Client: Which surface of the HipA N-terminal subdomain 1 domain-containing protein does this nanobody cover?

The target sequence is: MLRLKCIGGPLYGQEYSHPYNEFTFLDQHTGKKFVYRKHTLDFKPPQDFFVAESIPRNFAYQLALQVLHSQYLSKN

The starting nanobody is: QVQLQESGGGLVQPGGSLRLSCAASGSISSLNLVGWYRQPPGKQREWVATILNNGELMYADSVKGRFAISRDNAKNTVYLQMNDLKPEDTAVYYCNAAKGRSISWGQGTQVTVSS

Predicted complex (target, then binder):
Amino acid sequence: MLRLKCIGGPLYGQEYSHPYNEFTFLDQHTGKKFVYRKHTLDFKPPQDFFVAESIPRNFAYQLALQVLHSQYLSKN
Amino acid sequence: QVQLQESGGGLVQPGGSLRLSCAASGSISSLNLVGWYRQPPGKQREWVATILNNGELMYADSVKGRFAISRDNAKNTVYLQMNDLKPEDTAVYYCNAAKGRSISWGQGTQVTVSS
Repeated sequence: MLRLKCIGGPLYGQEYSHPYNEFTFLDQHTGKKFVYRKHTLDFKPPQDFFVAESIPRNFAYQLALQVLHSQYLSKN
Repeated sequence: QVQLQESGGGLVQPGGSLRLSCAASGSISSLNLVGWYRQPPGKQREWVATILNNGELMYADSVKGRFAISRDNAKNTVYLQMNDLKPEDTAVYYCNAAKGRSISWGQGTQVTVSS
């Protein structure tokens, strides 16, 4: 069971538990479907995320950085 | 590193509207993304909305249909239009920007929704 933070899409910033490297989320507000795929981003150490397929690869790191940093500030 | 300054917070009745501004010290068009976060009293800071450099918009479920993020590159400012405000929207609102491996936060603006 993977438990990873979601990057982009309607689940951005939330943790999601799923047994596989890919899942589809239905956004009930818009009726749109979002595919999330597991990606390893090059933090130190590297970290795994569920990244929305619609997010261009060059934005995934910055989006992850924003949510990680916001959570750090909330704890400290 | 870019400097960010929020403004537009205040006291508003439920159902009211506010427009927050996030002014940047440099060119906002050079940032990869700009977002809004909020921290309700006694709670963790939570994501609200993000605008990507390519123009894509993302919203938290709790604000969809009520909040709209936009950007004015000429004024180096990102906006958060907040409509149909609820007491649950009471928080300090922060803007945030990222470029490469760098991240910047503003100091926050207080929004209070109370009858």

Consultant: Mainly a helical stretch from target N58 to S74, plus nearby residues such as Y12, D27 and D42. All three binder CDRs and part of the framework make contact. Numbering is sequential along each chain, not by an antibody scheme. The structures and outcomes here are computed, not measured, and real binding may differ.

Client: What happens to affinity with R101→K in the binder's CDR3?

Consultant: Predicted affinity holds steady. Lysine still rests against target Y61 but loses arginine's hydrogen bond to it and the salt bridge to target D42. Those polar links seem dispensable here. The starting design remains the running best.

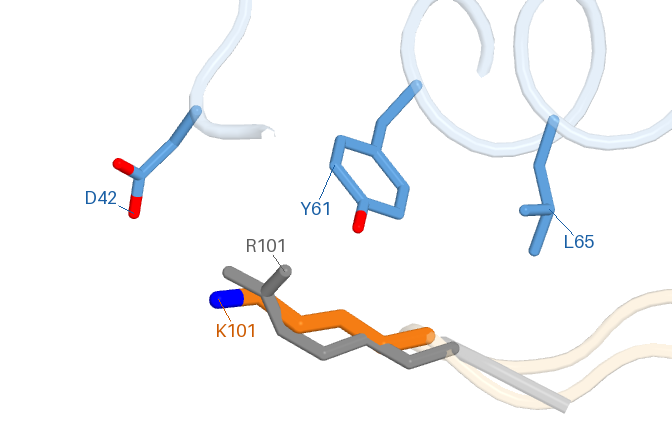
R101→K beside target D42, Y61 and L65, with the old side chain gray, the new one orange and target residues blue. Dashes in these pictures mark polar contacts in a single prediction; a bond that most other predictions lack is treated as absent in the text.

Client: How does binding shift, if at all, with M58→V in CDR2?

Consultant: It shifts downward in the prediction. Methionine lies against target G8, Y12 and L63, whereas the variant has no reliable placement. Short, branched valine may lack the reach to fill that space.

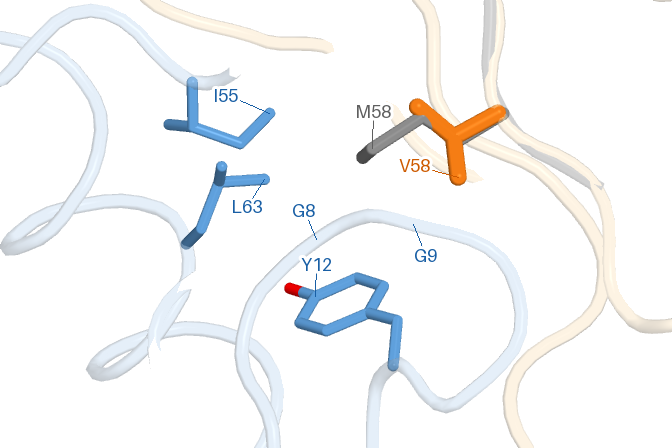
M58→V overlaid on the earlier pose, near target G8, Y12 and L63.

Client: Does L33→R in CDR1 bind less or more avidly than the running best?

Consultant: Less avidly, as modelled. Leucine sits against target Q62, L63 and Q66, and with arginine no convincing complex emerges. A long, charged side chain probably fits poorly among these uncharged neighbours.

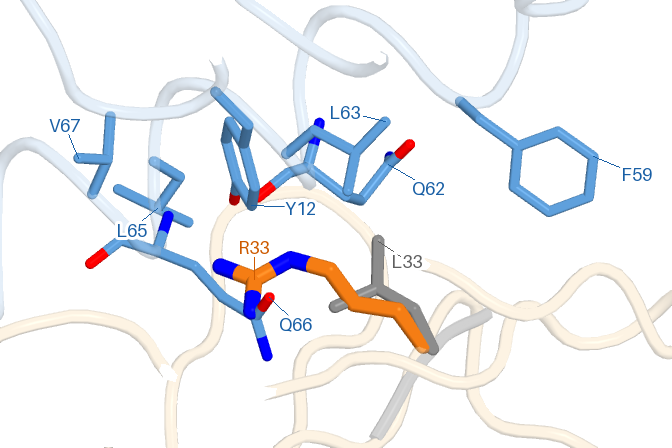
L33→R overlaid on the earlier pose, near target Q62, L63 and Q66.

Client: Up, down or flat: N53→Q in CDR2 together with A98→M in CDR3?

Consultant: Predicted down, with an uncertain pose. Binder N53 touches target F59, and binder A98 touches target Q62. Both replacements are longer and could crowd the helix, but neither can be singled out.

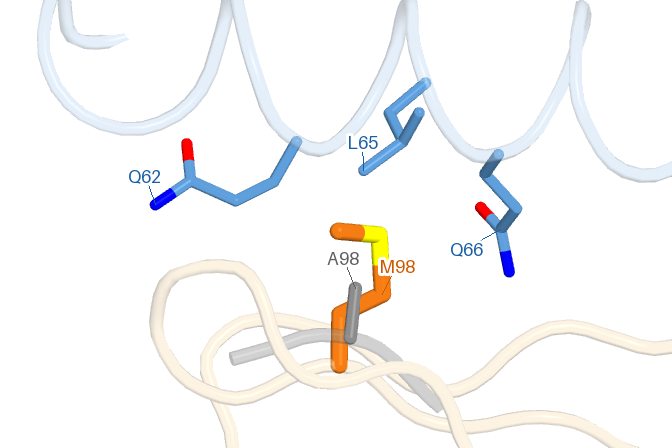
A98→M near target Q62, L65 and Q66.

Client: What does G100→A in CDR3 do to affinity?

Consultant: Computed affinity is about the same. Both residues hydrogen-bond to target Q62 through the backbone, which may explain why an added methyl matters little. Glycine stays.

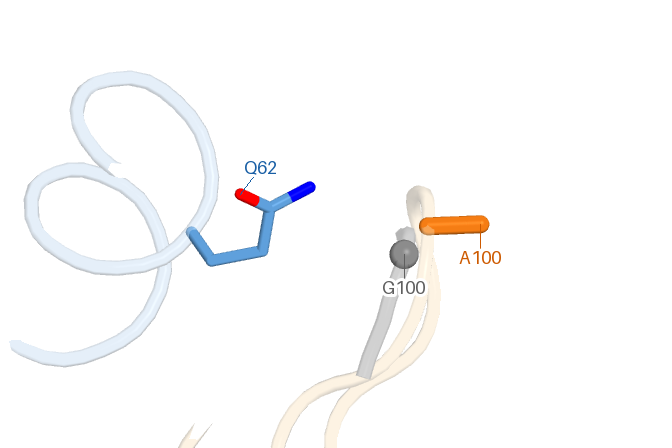
G100→A beside target Q62.

Client: Which way does binding move with T50→A in CDR2 plus N96→D in CDR3?

Consultant: The predicted move is downward, and the binder finds no dependable position. Binder T50 only grazes target Y12, L63 and Q66, while binder N96 packs against and hydrogen-bonds to Q66. Aspartate may bury a charge there, or alanine may leave a gap; the pair doesn't separate these possibilities.

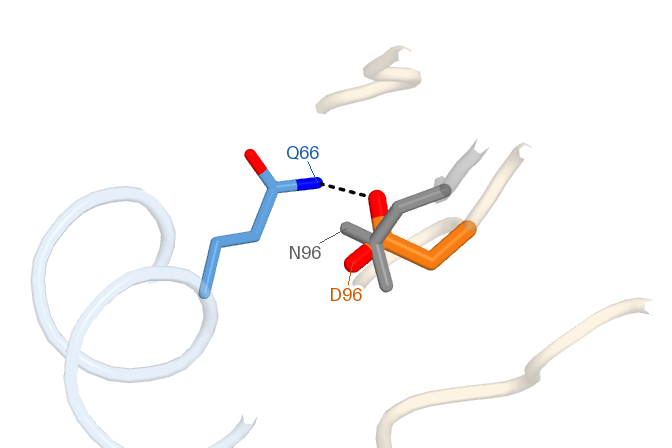
N96→D beside target Q66.

Client: Is the N32→V variant, in CDR1, a more or less avid binder?

Consultant: About equally avid in the model. Valine touches target F59 and Q62 just as asparagine does, so the amide seems unnecessary. The running best is unchanged.

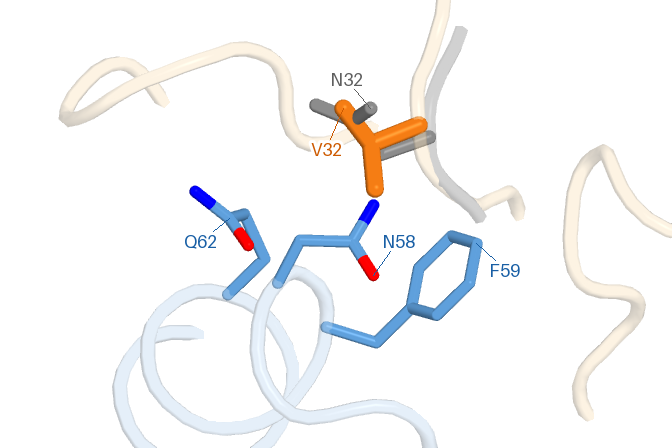
N32→V near target N58, F59 and Q62.

Client: Up, down or flat after N96→T alone?

Consultant: Far up, by prediction, and this becomes the running best. Threonine keeps the hydrogen bond to target Q66, though asparagine's packing there is lost. In the framework, binder Y37 gains a hydrogen bond to the backbone of target V67, and binder R45 now meets target S70. A compact, neutral polar residue may let the framework settle closer to the helix.

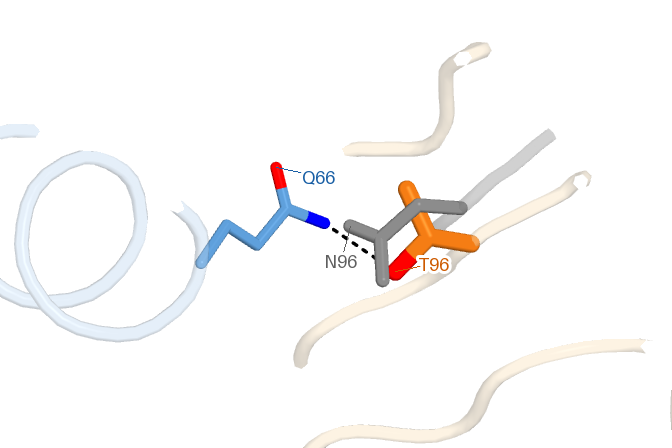
N96→T beside target Q66.

Client: What happens to affinity with L33→V in CDR1 and A97→L in CDR3?

Consultant: Predicted affinity rises, and both are carried forward. Valine keeps contact with target Q62 and L63, adds F59, and trades packing on Q66 for a backbone hydrogen bond to it. Binder position 97 hardly reaches Q66 with either residue. Binder Y37 gains packing against target V67, while binder N32 loses Q62 and T96 loses its hydrogen bond to Q66. The contacts point toward valine, but this trial cannot divide the credit.

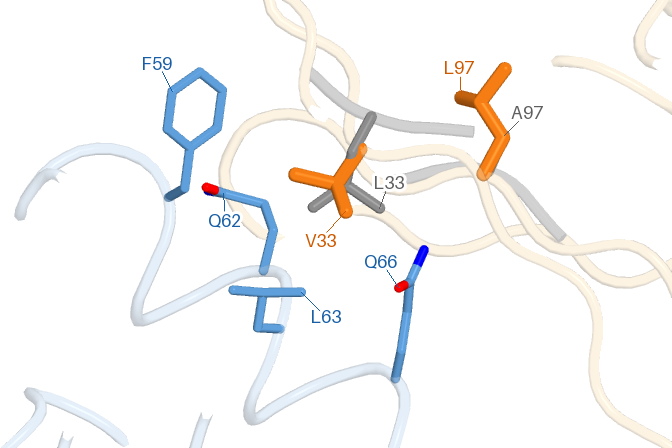
L33→V and A97→L with target F59, Q62, L63 and Q66.

Client: How does binding respond to I103→Y in CDR3?

Consultant: It shifts sharply downward in the model, leaving no trustworthy pose. Isoleucine nestles among target L65, Q66 and H69, a spot that probably suits an aliphatic side chain better than a large, rigid ring.

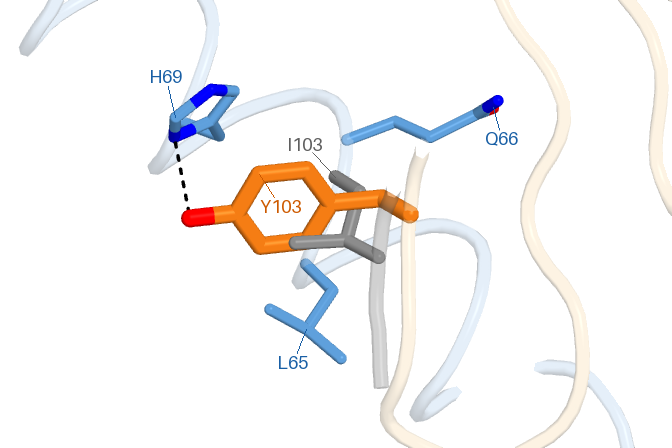
I103→Y near target L65, Q66 and H69.

Client: More or less avid with S102→T, next door in CDR3?

Consultant: Predicted to be equally avid. Both residues merely brush target L65, so the extra methyl seems to have little to act on. Serine stays.

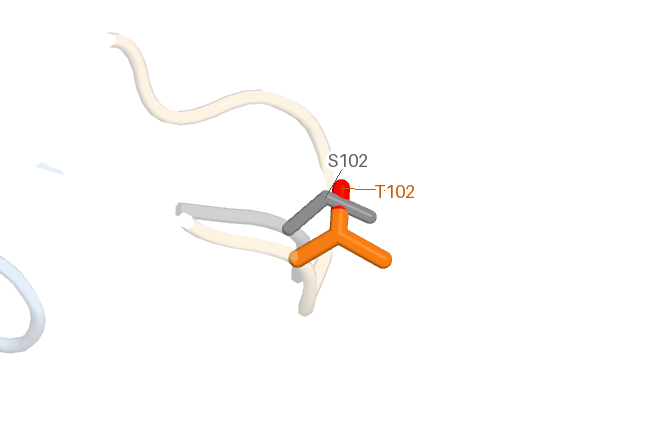
S102→T, with no target residue close enough to draw.

Client: Up, down or flat for T50→V in CDR2?

Consultant: Steeply down in the prediction, with no settled placement. Threonine makes only glancing contact with target Y12 and L63, so the contacts don't explain it. Valine is nearly the same shape, which suggests that the hydroxyl matters, perhaps within the binder itself.

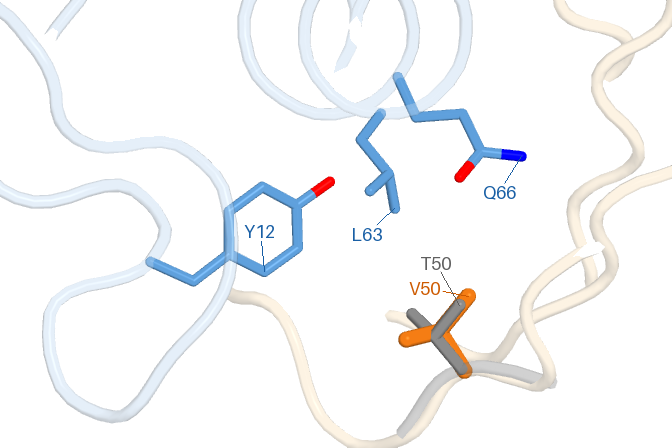
T50→V overlaid on the earlier pose, near target Y12, L63 and Q66.

Client: What becomes of affinity with N53→D in CDR2 and S102→D in CDR3?

Consultant: Predicted affinity falls a long way, and the pose is uncertain. Binder N53 lies against target F59, and binder S102 skims target L65. Negative charge beside either hydrophobic residue could be costly, though the individual effects are unknown.

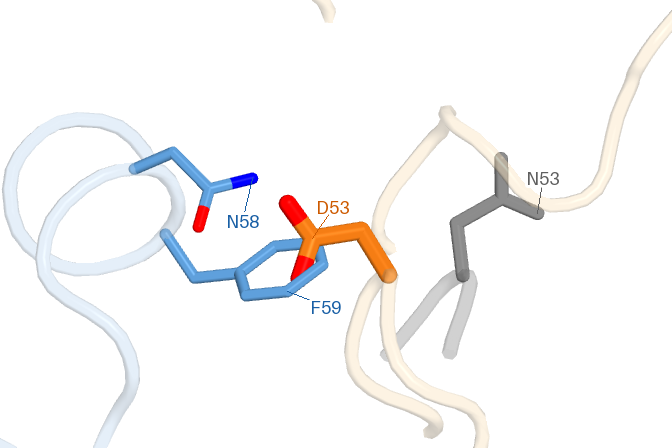
N53→D overlaid on the earlier pose, near target N58 and F59.

Client: Does binding shift with A98→G in CDR3?

Consultant: It shifts upward as computed, giving a new running best. Alanine presses against target Q62 and Q66, while glycine scarcely touches them. The backbone hydrogen bond to Q62 passes from binder G100 to K99. Binder N32 gains contact with target F59 as N53 loses it, and binder V33 now packs against Q66. Removing the methyl may give the loops room to reseat.

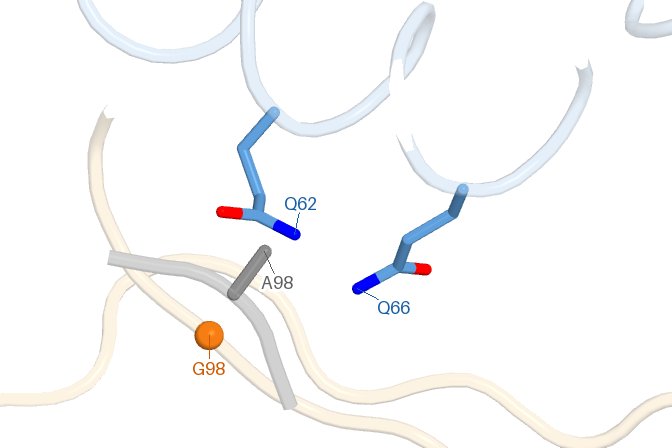
A98→G beside target Q62 and Q66.

Client: With V33→L, restoring the original CDR1 residue, is binding more or less avid?

Consultant: Far less avid, the model predicts. Leucine keeps target Q62, L63 and the backbone hydrogen bond to Q66, but loses packing on F59 and Q66. Binder N32, Y37 and K99 lose their links to target F59, V67 and Q62, respectively. Binder N53 and M58 regain target F59 and Y12, evidently without compensating. This isolates valine's value in the current design, probably a matter of compact fit.

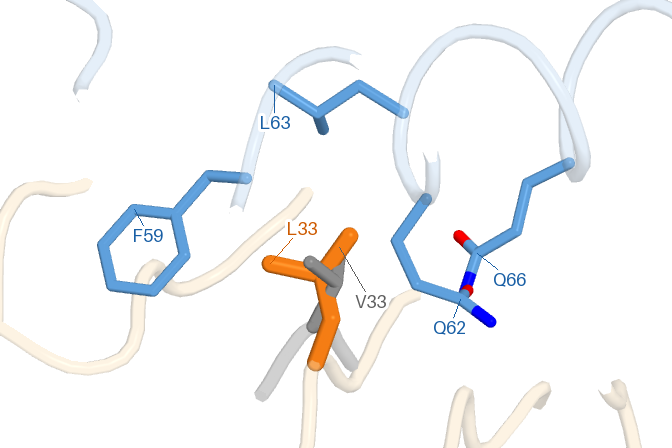
V33→L among target F59, Q62, L63 and Q66.

Client: Up, down or flat with N54→F in CDR2?

Consultant: Far down, as predicted. Asparagine rests on target F59, but phenylalanine makes no lasting contact with the target, although binder M58 picks up target Y12. An aromatic neighbour doesn't guarantee stacking, and this loop may be unable to aim the ring toward it.

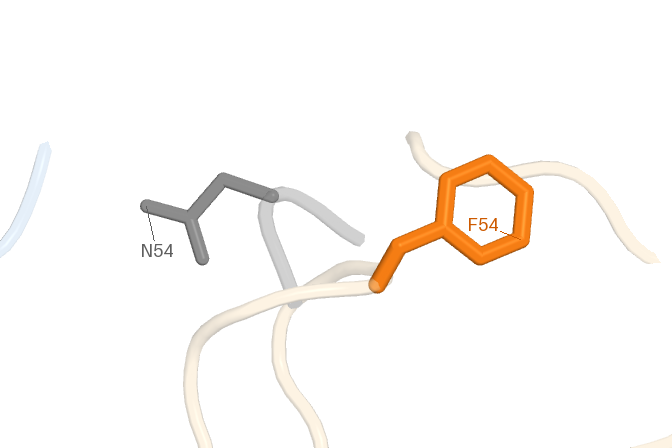
N54→F with the old binder overlaid on the new pose and no target residue close enough to draw.

Client: What happens to affinity with G98→Y and K99→Q in CDR3?

Consultant: Modelled affinity falls heavily, and no credible pose remains. Binder G98 lies just off target Q62 and Q66, and K99 bonds to Q62 through its backbone. Glutamine could in principle keep that bond, so tyrosine's bulk is the likelier cause. That fits glycine's advantage over alanine, but remains an inference.

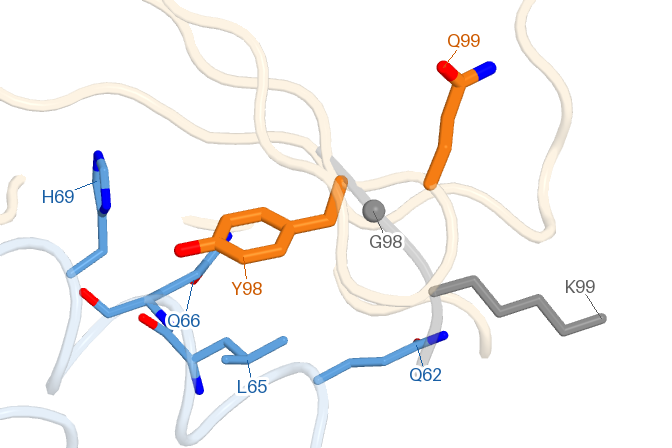
G98→Y and K99→Q near target Q62, L65, Q66 and H69.

Client: Which way does binding go with G100→H in CDR3?

Consultant: Downward in the prediction. Like glycine, histidine only skirts target Y61, Q62 and L65. Elsewhere, binder N54 loses target F59, and binder W105 loses its packing against target H69. Since alanine is tolerated in the earlier design, the larger ring may be nudging the binder out of position.

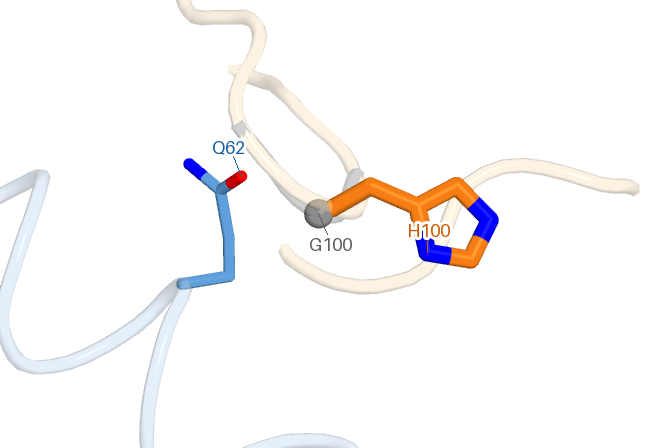
G100→H beside target Q62.

Client: Which design is best overall?

Consultant: The one carrying L33→V, N96→T, A97→L and A98→G. It is predicted to bind far better than the start, with a confidently modelled interface.

Its sequence is: QVQLQESGGGLVQPGGSLRLSCAASGSISSLNVVGWYRQPPGKQREWVATILNNGELMYADSVKGRFAISRDNAKNTVYLQMNDLKPEDTAVYYCTLGKGRSISWGQGTQVTVSS

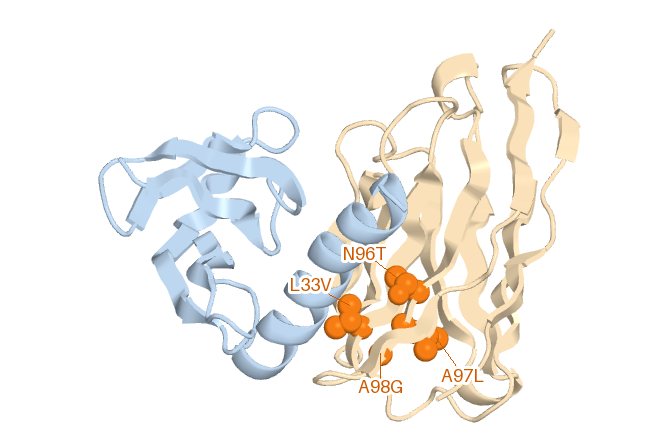
The whole final complex, with the target pale blue, the binder pale orange and side chains that differ from the start as orange spheres.

Client: What does this target want from a binder?

Consultant: The predictions favor a close fit along its helix, with compact side chains facing target F59, Q62, L63 and Q66. On the binder, that means valine at 33, threonine at 96 and glycine at 98. The separate worth of L97 is unknown.

Around that centre, they favor keeping binder I103 against target L65, Q66 and H69, long, flexible M58 against target L63, polar N54 beside target F59, and the hydroxyl of T50. Binder L52 covers target F59 and L63, framework Y37, R45 and W105 hold the far end of the helix, and K64 pairs with target D27, though no trial substitutes these.

Binder positions 32, 100, 101 and 102 tolerate the modest changes tried. The predictions disfavor arginine or leucine at 33, valine at 50 or 58, and rings at 54, 100 or 103. Bulk at 98 and added negative charge near the helix also look unfavorable, but that evidence comes only from paired substitutions.